Nanobody design against a Flavobacterium lipocalin-like protein

Our target is a lipocalin-like protein from Flavobacterium: MMKKLIVLLSLVFMYSCSSDESQDGMSIDGGYNINAKINPPQWIQGTWIDSKGQIFEFTKSDITCNSYGNLYSAKGEVQYYIIQDEDPEITQTQTDDSYILQYKNSASSKRTYSFVKISDTEIESKGAFKGIYTKK

Our starting nanobody, numbered sequentially along the chain, is: QVQLQESGGGLVQPGGSLRLSCAASGFNISRYAMSWVRQAPGEGREWVSSIDSVQGFTFYAKSVKGRFTIARDNVKNTLYLLMDSLKSDDTAVYYCAKGGYFSLDTIDSWGQGTQVTVSS

In silico complex, binder last:
């Protein structure tokens, strides 16, 4: 059970020997290709900080939030469900001014990341970790 | 200063139930991910369950999912672990932790632990 998050991520990526094109979108363990399903748009990528010191980081393949010293990761939560043999049911939608990522936490609840662009330097989180964030 | 004090452990027969409590002081548990971690004799520490600070979402190790329930009382500043259908493999010292969301690496504070013994 040591290195749980790293081990979980490694298990998801055990598809390296199956990079032939006949198995696109499926790992050799039968899990999701998470990098194909979490794709924050370019305009939101980078680091954003709110007045409480919470920090969002958006990459090409993840949303993370450092909240009071605890690191939350959308990719990490999705991998948790995949390791549990559950379908996280990931959905993404975006417009020029918004980005929404949702996935199941349980049969009856969902994690929602929802962002609205206020300006080139400000976004509002309306979902998880609500508030106004300024680009760093 | 952050303090975490576990209680509610004890000896129980297989199939039995226990409720562990963790009284927190020096911080507001509603602002942090909170976790339970256990250590069986001669073993490393094992993450058991977490509750997040965002929407109160709960996460469980596969070995305990469906049997254990994590909860918190923000008024009492107390974390709970309700343990049902206990098995001998659940015998361990149980620790309350500040942090520990998905991983032991993010824990910044630990309690002293409470012993749970499941024996026939």
């Amino acid at each position: 059970m040591m290195k749980k998050l790293i081990v979980l991520l490694s298990l998801v990526f055990m598809y390296s020997c199956s990079s032939d094109e006949s198995q696109d979108g499926m790992s050799i363990d039968g899990g999701y290709n998470i990098n194909a399903k979490i794709n924050p748009p370019q305009w939101i990528q980078g680091t954003w900080i709110d007045s409480k010191g919470q920090i969002f980081e958006f990459t090409k393949s993840d949303i993370t939030c450092n909240s009071y010293g605890n690191l939350y990761s959308a990719k990490g939560e999705v991998q948790y469900y995949i390791i549990q043999d559950e379908d996280p049911e990931i959905t993404q939608t975006q417009t020029d001014d918004s980005y929404i990522l949702q996935y199941k936490n349980s049969a009856s609840s969902k994690r929602t990341y929802s962002f609205v662009k206020i300006s080139d330097t400000e976004i509002e989180s309306k979902g998880a970790f609500k508030g106004i964030y300024t680009k760093k | 200063q952050v303090q975490l004090q576990e209680s509610g452990g004890g000896l129980v027969q297989p199939g039995g139930s226990l409720r562990l409590s963790c009284a927190a002081s020096g911080f507001n548990i509603s602002r942090y991910a909170m976790s339970w971690v256990r250590q069986a004799p001669g073993e490393g520490r094992e993450w058991v369950s977490s509750i997040d600070s965002v929407q109160g979402f709960t996460f469980y190790a596969k070995s305990v999912k469906g049997r254990f329930t994590i909860a918190r009382d923000n008024v009492k500043n107390t974390l709970y672990l309700l343990m049902d259908s206990l098995k001998s493999d659940d015998t361990a010292v149980y620790y309350c932790a500040k942090g520990g969301y998905f991983s032991l690496d993010t824990i910044d504070s630990w309690g002293q632990g409470t012993q749970v013994t499941v024996s026939s």

Nothing here is measured at the bench; every structure and every effect on binding is a computed prediction.

1. Basically, R31M pushes predicted binding upward. The binder's arginine, in CDR1, rests against target Y68, and methionine keeps that contact without the charge. Nearby, binder A33 gains a backbone hydrogen bond to target N70, so the benefit may come from how the loop settles. This mutant becomes the parent sequence, the design on which we make further changes.

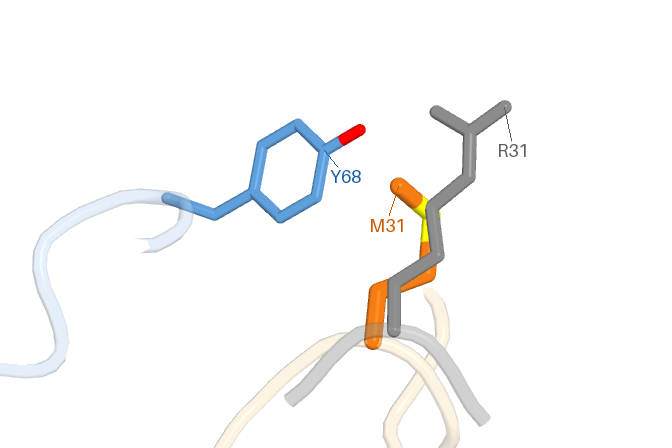
R31M beside target Y68, with the old side chain in gray, the new one in orange and the target in blue. Here and below, any dashes link polar atoms that lie close in one sampled model; a bond that most other predictions lack is treated as absent in the text.

2. If you make F102E in CDR3, predicted binding goes down sharply. The phenylalanine lies against E77 and Y80 on a target helix, and with glutamate the binder cannot be placed reliably at all. A likely reason is that we have removed a nonpolar surface and put a negative charge beside the target's own E77. We keep the parent sequence.

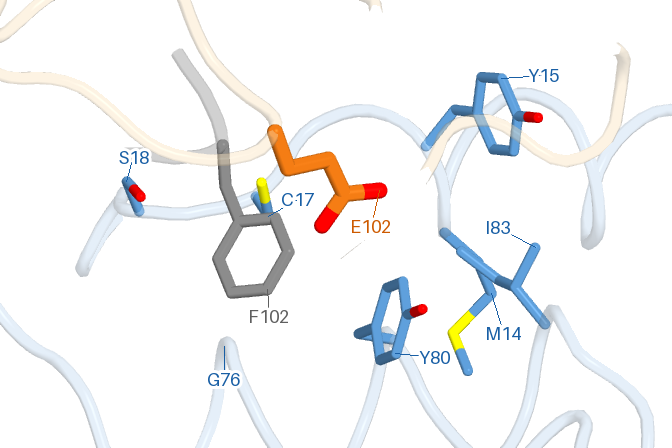
F102E, laid onto the parent sequence's pose, near target G76, Y80 and I83.

3. Bearing the Y101R substitution, the binder is expected to bind much less strongly. This CDR3 tyrosine touches target Y72 and E77 and hydrogen-bonds to the latter. Arginine might seem a natural partner for a glutamate, yet the mutant has no dependable binding position. Perhaps the ring is needed, or nearby target R111 repels the new charge. Y101 stays.

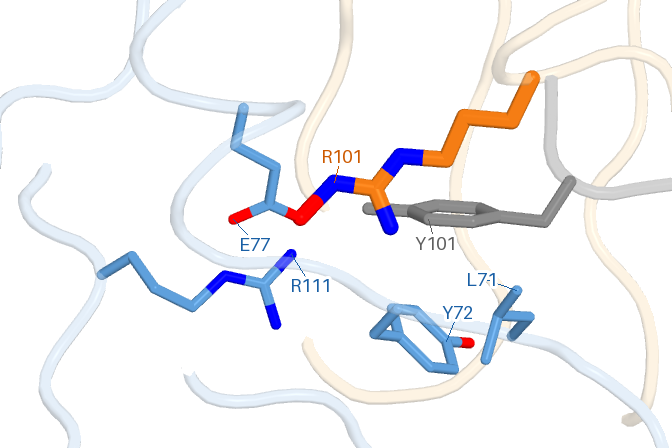
Y101R with target L71, Y72, E77 and R111.

4. Back in CDR1, M31T basically moves predicted binding nowhere. Methionine leans on target Y68, while the shorter threonine only grazes it. Binder E43 and L104 also pick up contacts with target M1 and M2, respectively, without evident benefit. Close contact with Y68 therefore looks optional, and the parent sequence keeps M31.

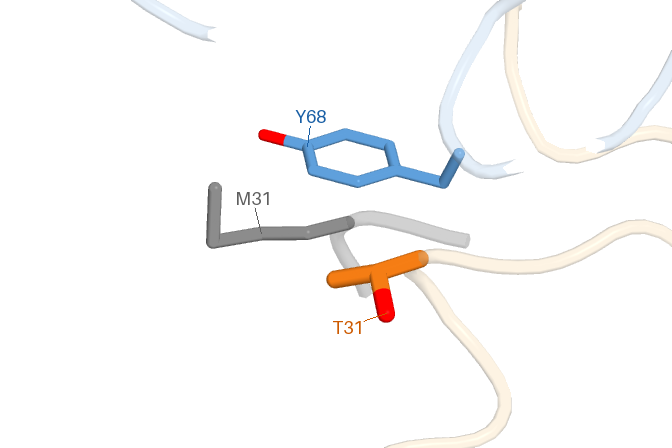
M31T next to target Y68.

5. If you make S53L in CDR2, modelled binding falls steeply. The serine hydrogen-bonds to target Y72 through both backbone and side chain, whereas the mutant yields no trustworthy complex to inspect. Leucine lacks the hydroxyl and has a branched shape that may fit badly here, though we have no new contacts to confirm that. We leave this change behind.

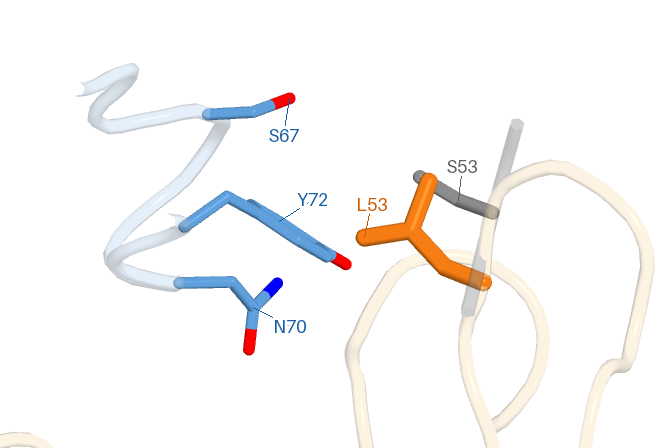
S53L with target S67, N70 and Y72.

6. Bearing F59W in CDR2, the binder is predicted to hold the target less strongly. Phenylalanine sits against target E77 and Y80; tryptophan keeps those partners and reaches target N105 too. The binder shifts, bringing its W47 onto target Y80 and separating its D52 from the like charge of target E77. These sound like gains, so the contacts don't explain the loss, though the shift itself may be costly. F59 stays.

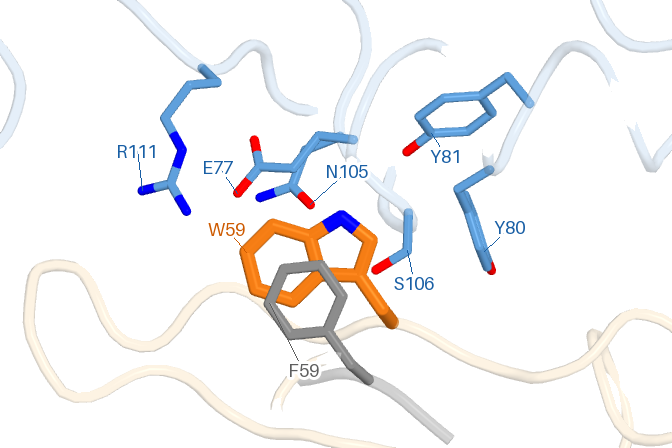
F59W among target E77, Y80, Y81 and N105.

7. Basically, F102L nudges a leucine into CDR3 and pushes computed binding upward. Where phenylalanine presses on target E77 and Y80, leucine just brushes them and G76. Binder Y32 and A33 also stop resting against target Y68 and N70. The contacts offer no clear explanation, but given the glutamate result, a smaller side chain that is still nonpolar may suit this helix. F102L joins R31M in the parent sequence.

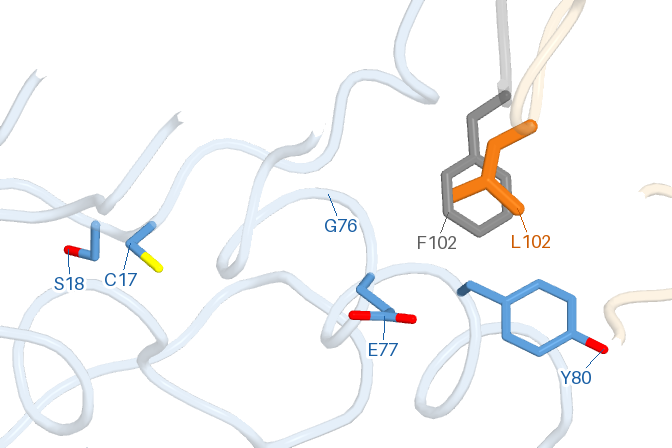
F102L facing target G76, E77 and Y80.

8. If you make V54W in CDR2, predicted binding goes up. Valine touches target Y72, A128 and F129. Tryptophan keeps these, extends to target R111 and Y113, and adds a backbone hydrogen bond to Y72. Binder M31 and S53 gain hydrogen bonds to target N70, while M31 leaves target Y68 and binder F57 leaves target N105. Better filling of this largely nonpolar patch plausibly helps, and we carry V54W forward.

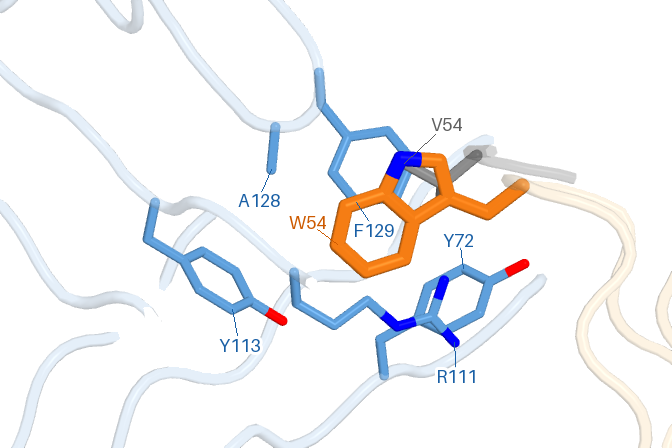
V54W with target Y72, R111, Y113, A128 and F129.

9. Bearing the D52S substitution, the binder is modelled as binding far less strongly. This CDR2 aspartate lies against target Y72 and forms a salt bridge with target R111. With serine, no convincing arrangement of the complex emerges. A neutral hydroxyl cannot replace the charge, which suggests that the salt bridge is an anchor. The parent sequence keeps D52.

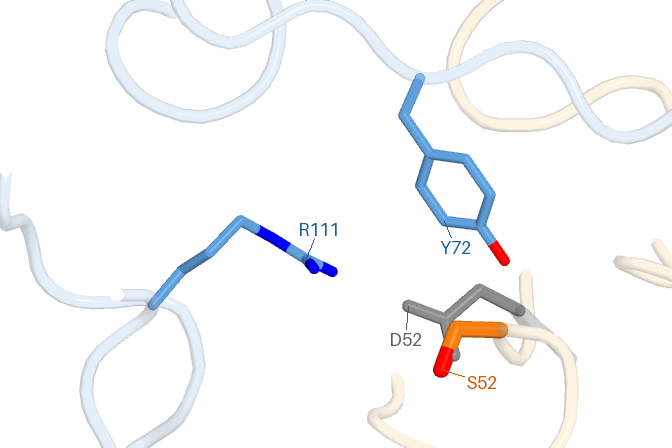
D52S beside target Y72 and R111.

10. Basically, S53F leaves predicted binding where it is. In the parent sequence, this CDR2 serine hydrogen-bonds to target N70 and Y72. Phenylalanine instead lies against target N70 and F129, with a backbone hydrogen bond to Y72. Elsewhere, binder F57 regains target N105 and binder L102 loses target Y80. So size alone cannot explain the leucine result; a flat ring may compensate for the hydroxyl where leucine cannot. We keep serine.

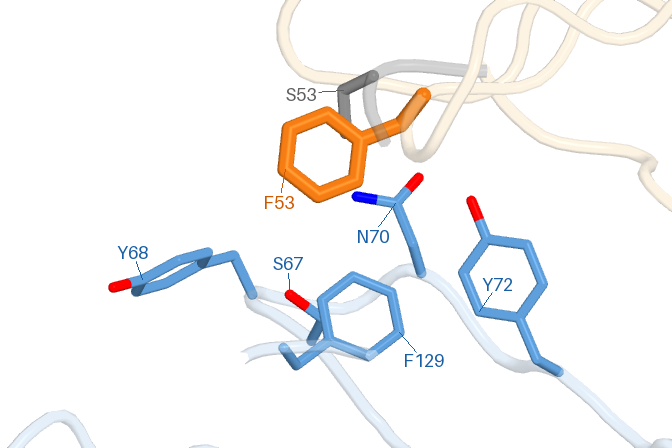
S53F with target N70, Y72 and F129.

11. If you make Q55W in CDR2, expected binding drops a long way. Glutamine hydrogen-bonds to target R111 and to the backbone of target K110. Tryptophan trades those bonds for contact with target R111 and A128, and its binder neighbor W54 loses its hold on target Y72 and Y113. The cost probably reflects both the missing polar bonds and the disturbed neighbor. We discard this mutant.

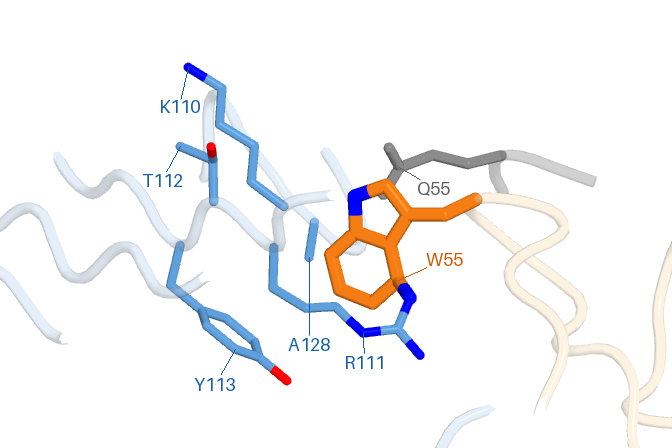
Q55W near target K110, R111, Y113 and A128.

12. Bearing Q55Y at the same position, the binder is predicted to bind much more weakly. Tyrosine only skims target R111 and makes none of glutamine's hydrogen bonds. The binder shifts, and its W54 loses the backbone bond to target Y72; added contacts from binder F57 to target N105 and binder Y101 to target E77 do not compensate. Both aromatic mutants point to a need for glutamine's slim, polar amide, which stays.

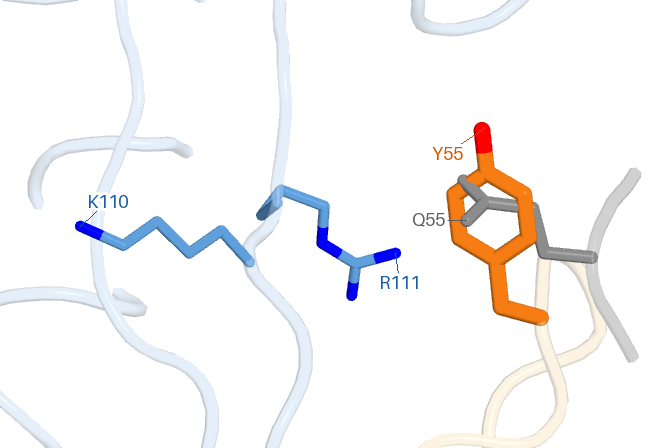
Q55Y beside target K110 and R111.

13. Basically, F57E pushes modelled binding downward. This CDR2 phenylalanine lies along target S108, S109, K110 and R111. Glutamate touches target N105 and hydrogen-bonds to S109, but forms no salt bridge with the lysine or arginine. Binder W54 also loses its backbone bond to target Y72. Despite its positive charges, this stretch seems to prefer a broad ring, and we retain F57.

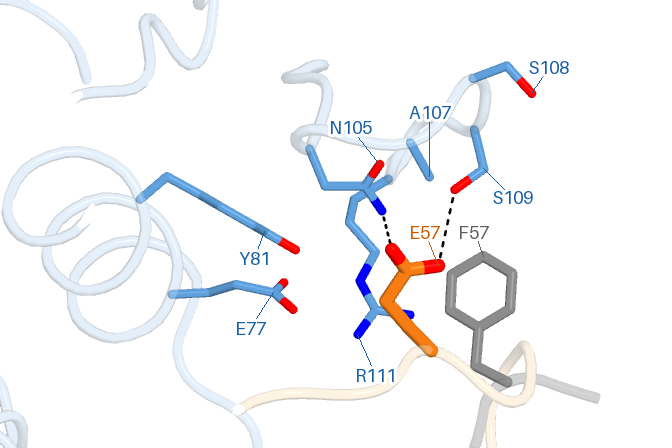
F57E with target N105, S108, S109 and R111.

14. If you make W54I in CDR2, predicted binding stays about put. Isoleucine keeps target Y72, R111, A128 and F129, giving up Y113 and the backbone bond to Y72. Binder M31 returns to target Y68, and both M31 and S53 lose their hydrogen bonds to target N70. Apparently those bonds are dispensable, and what tryptophan and isoleucine share over valine is contact with R111. The parent sequence keeps W54.

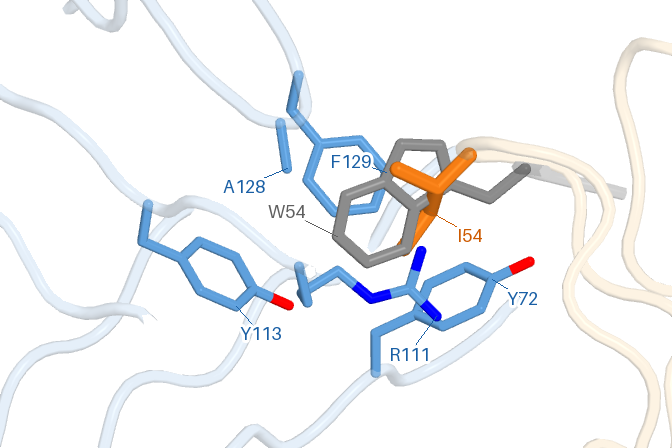
W54I among target Y72, R111, Y113, A128 and F129.

15. Bearing the W54Y substitution, the binder is expected to bind less strongly. Tyrosine retains target A128 and F129 but loses tryptophan's contacts with Y72, R111 and Y113, while binder M31 regains target Y68. Being aromatic is evidently not enough. Across the residues tried here, engaging target Y72 and R111 together seems to be what counts, so tryptophan stays.

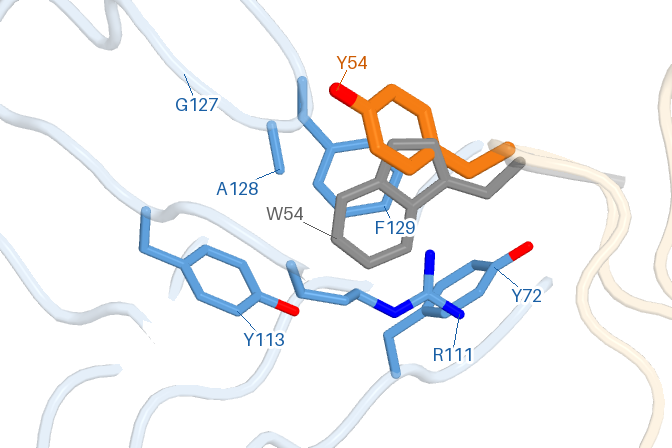
W54Y with target Y72, R111, Y113, A128 and F129.

The best design overall carries R31M, V54W and F102L. It is predicted to bind far better than the starting nanobody, with a confidently modelled interface, and its sequence is: QVQLQESGGGLVQPGGSLRLSCAASGFNISMYAMSWVRQAPGEGREWVSSIDSWQGFTFYAKSVKGRFTIARDNVKNTLYLLMDSLKSDDTAVYYCAKGGYLSLDTIDSWGQGTQVTVSS

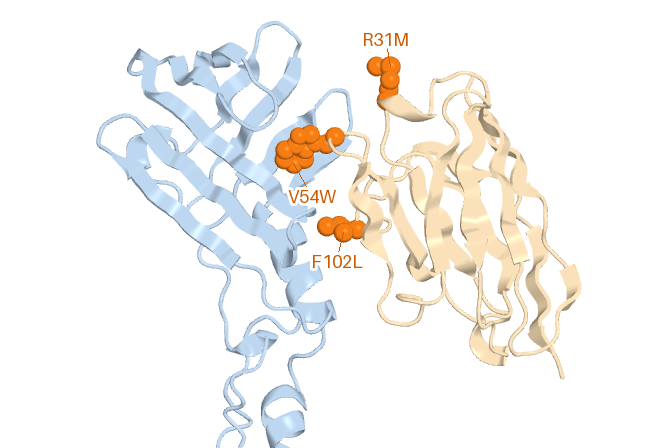
The whole final complex, with the target in pale blue, the binder in pale orange and the side chains from R31M, V54W and F102L as orange spheres.

So what does this target want? The predictions favor a binder whose CDR2 gathers around target Y72 and R111. That means aspartate at binder position 52 for the salt bridge, glutamine at 55 for hydrogen bonds, and tryptophan or isoleucine at 54 to reach both target residues along with A128 and F129. Position 53 accepts serine or phenylalanine, and phenylalanine at 57 covers the target from S108 to R111.

Against the target helix bearing E77 and Y80, the predictions favor binder F59, a hydrogen-bonding tyrosine at 101 and a modest nonpolar leucine at 102. In CDR1, uncharged methionine or threonine at 31 looks preferable to arginine. The binder's framework also takes part in the model, with Y60 hydrogen-bonding to target Y80 and Q84, and K62 and K65 pairing with target D85 and E86, although no mutant tests these.

In the binder, the predictions argue against new charges at 57, 101 and 102 of the kinds we have seen, loss of the charge at 52, and aromatic rings at 55. They also disfavor leucine at 53, tyrosine at 54 and tryptophan at 59. A larger side chain or an extra contact is no guarantee of better predicted binding; the fit at each position appears to matter more.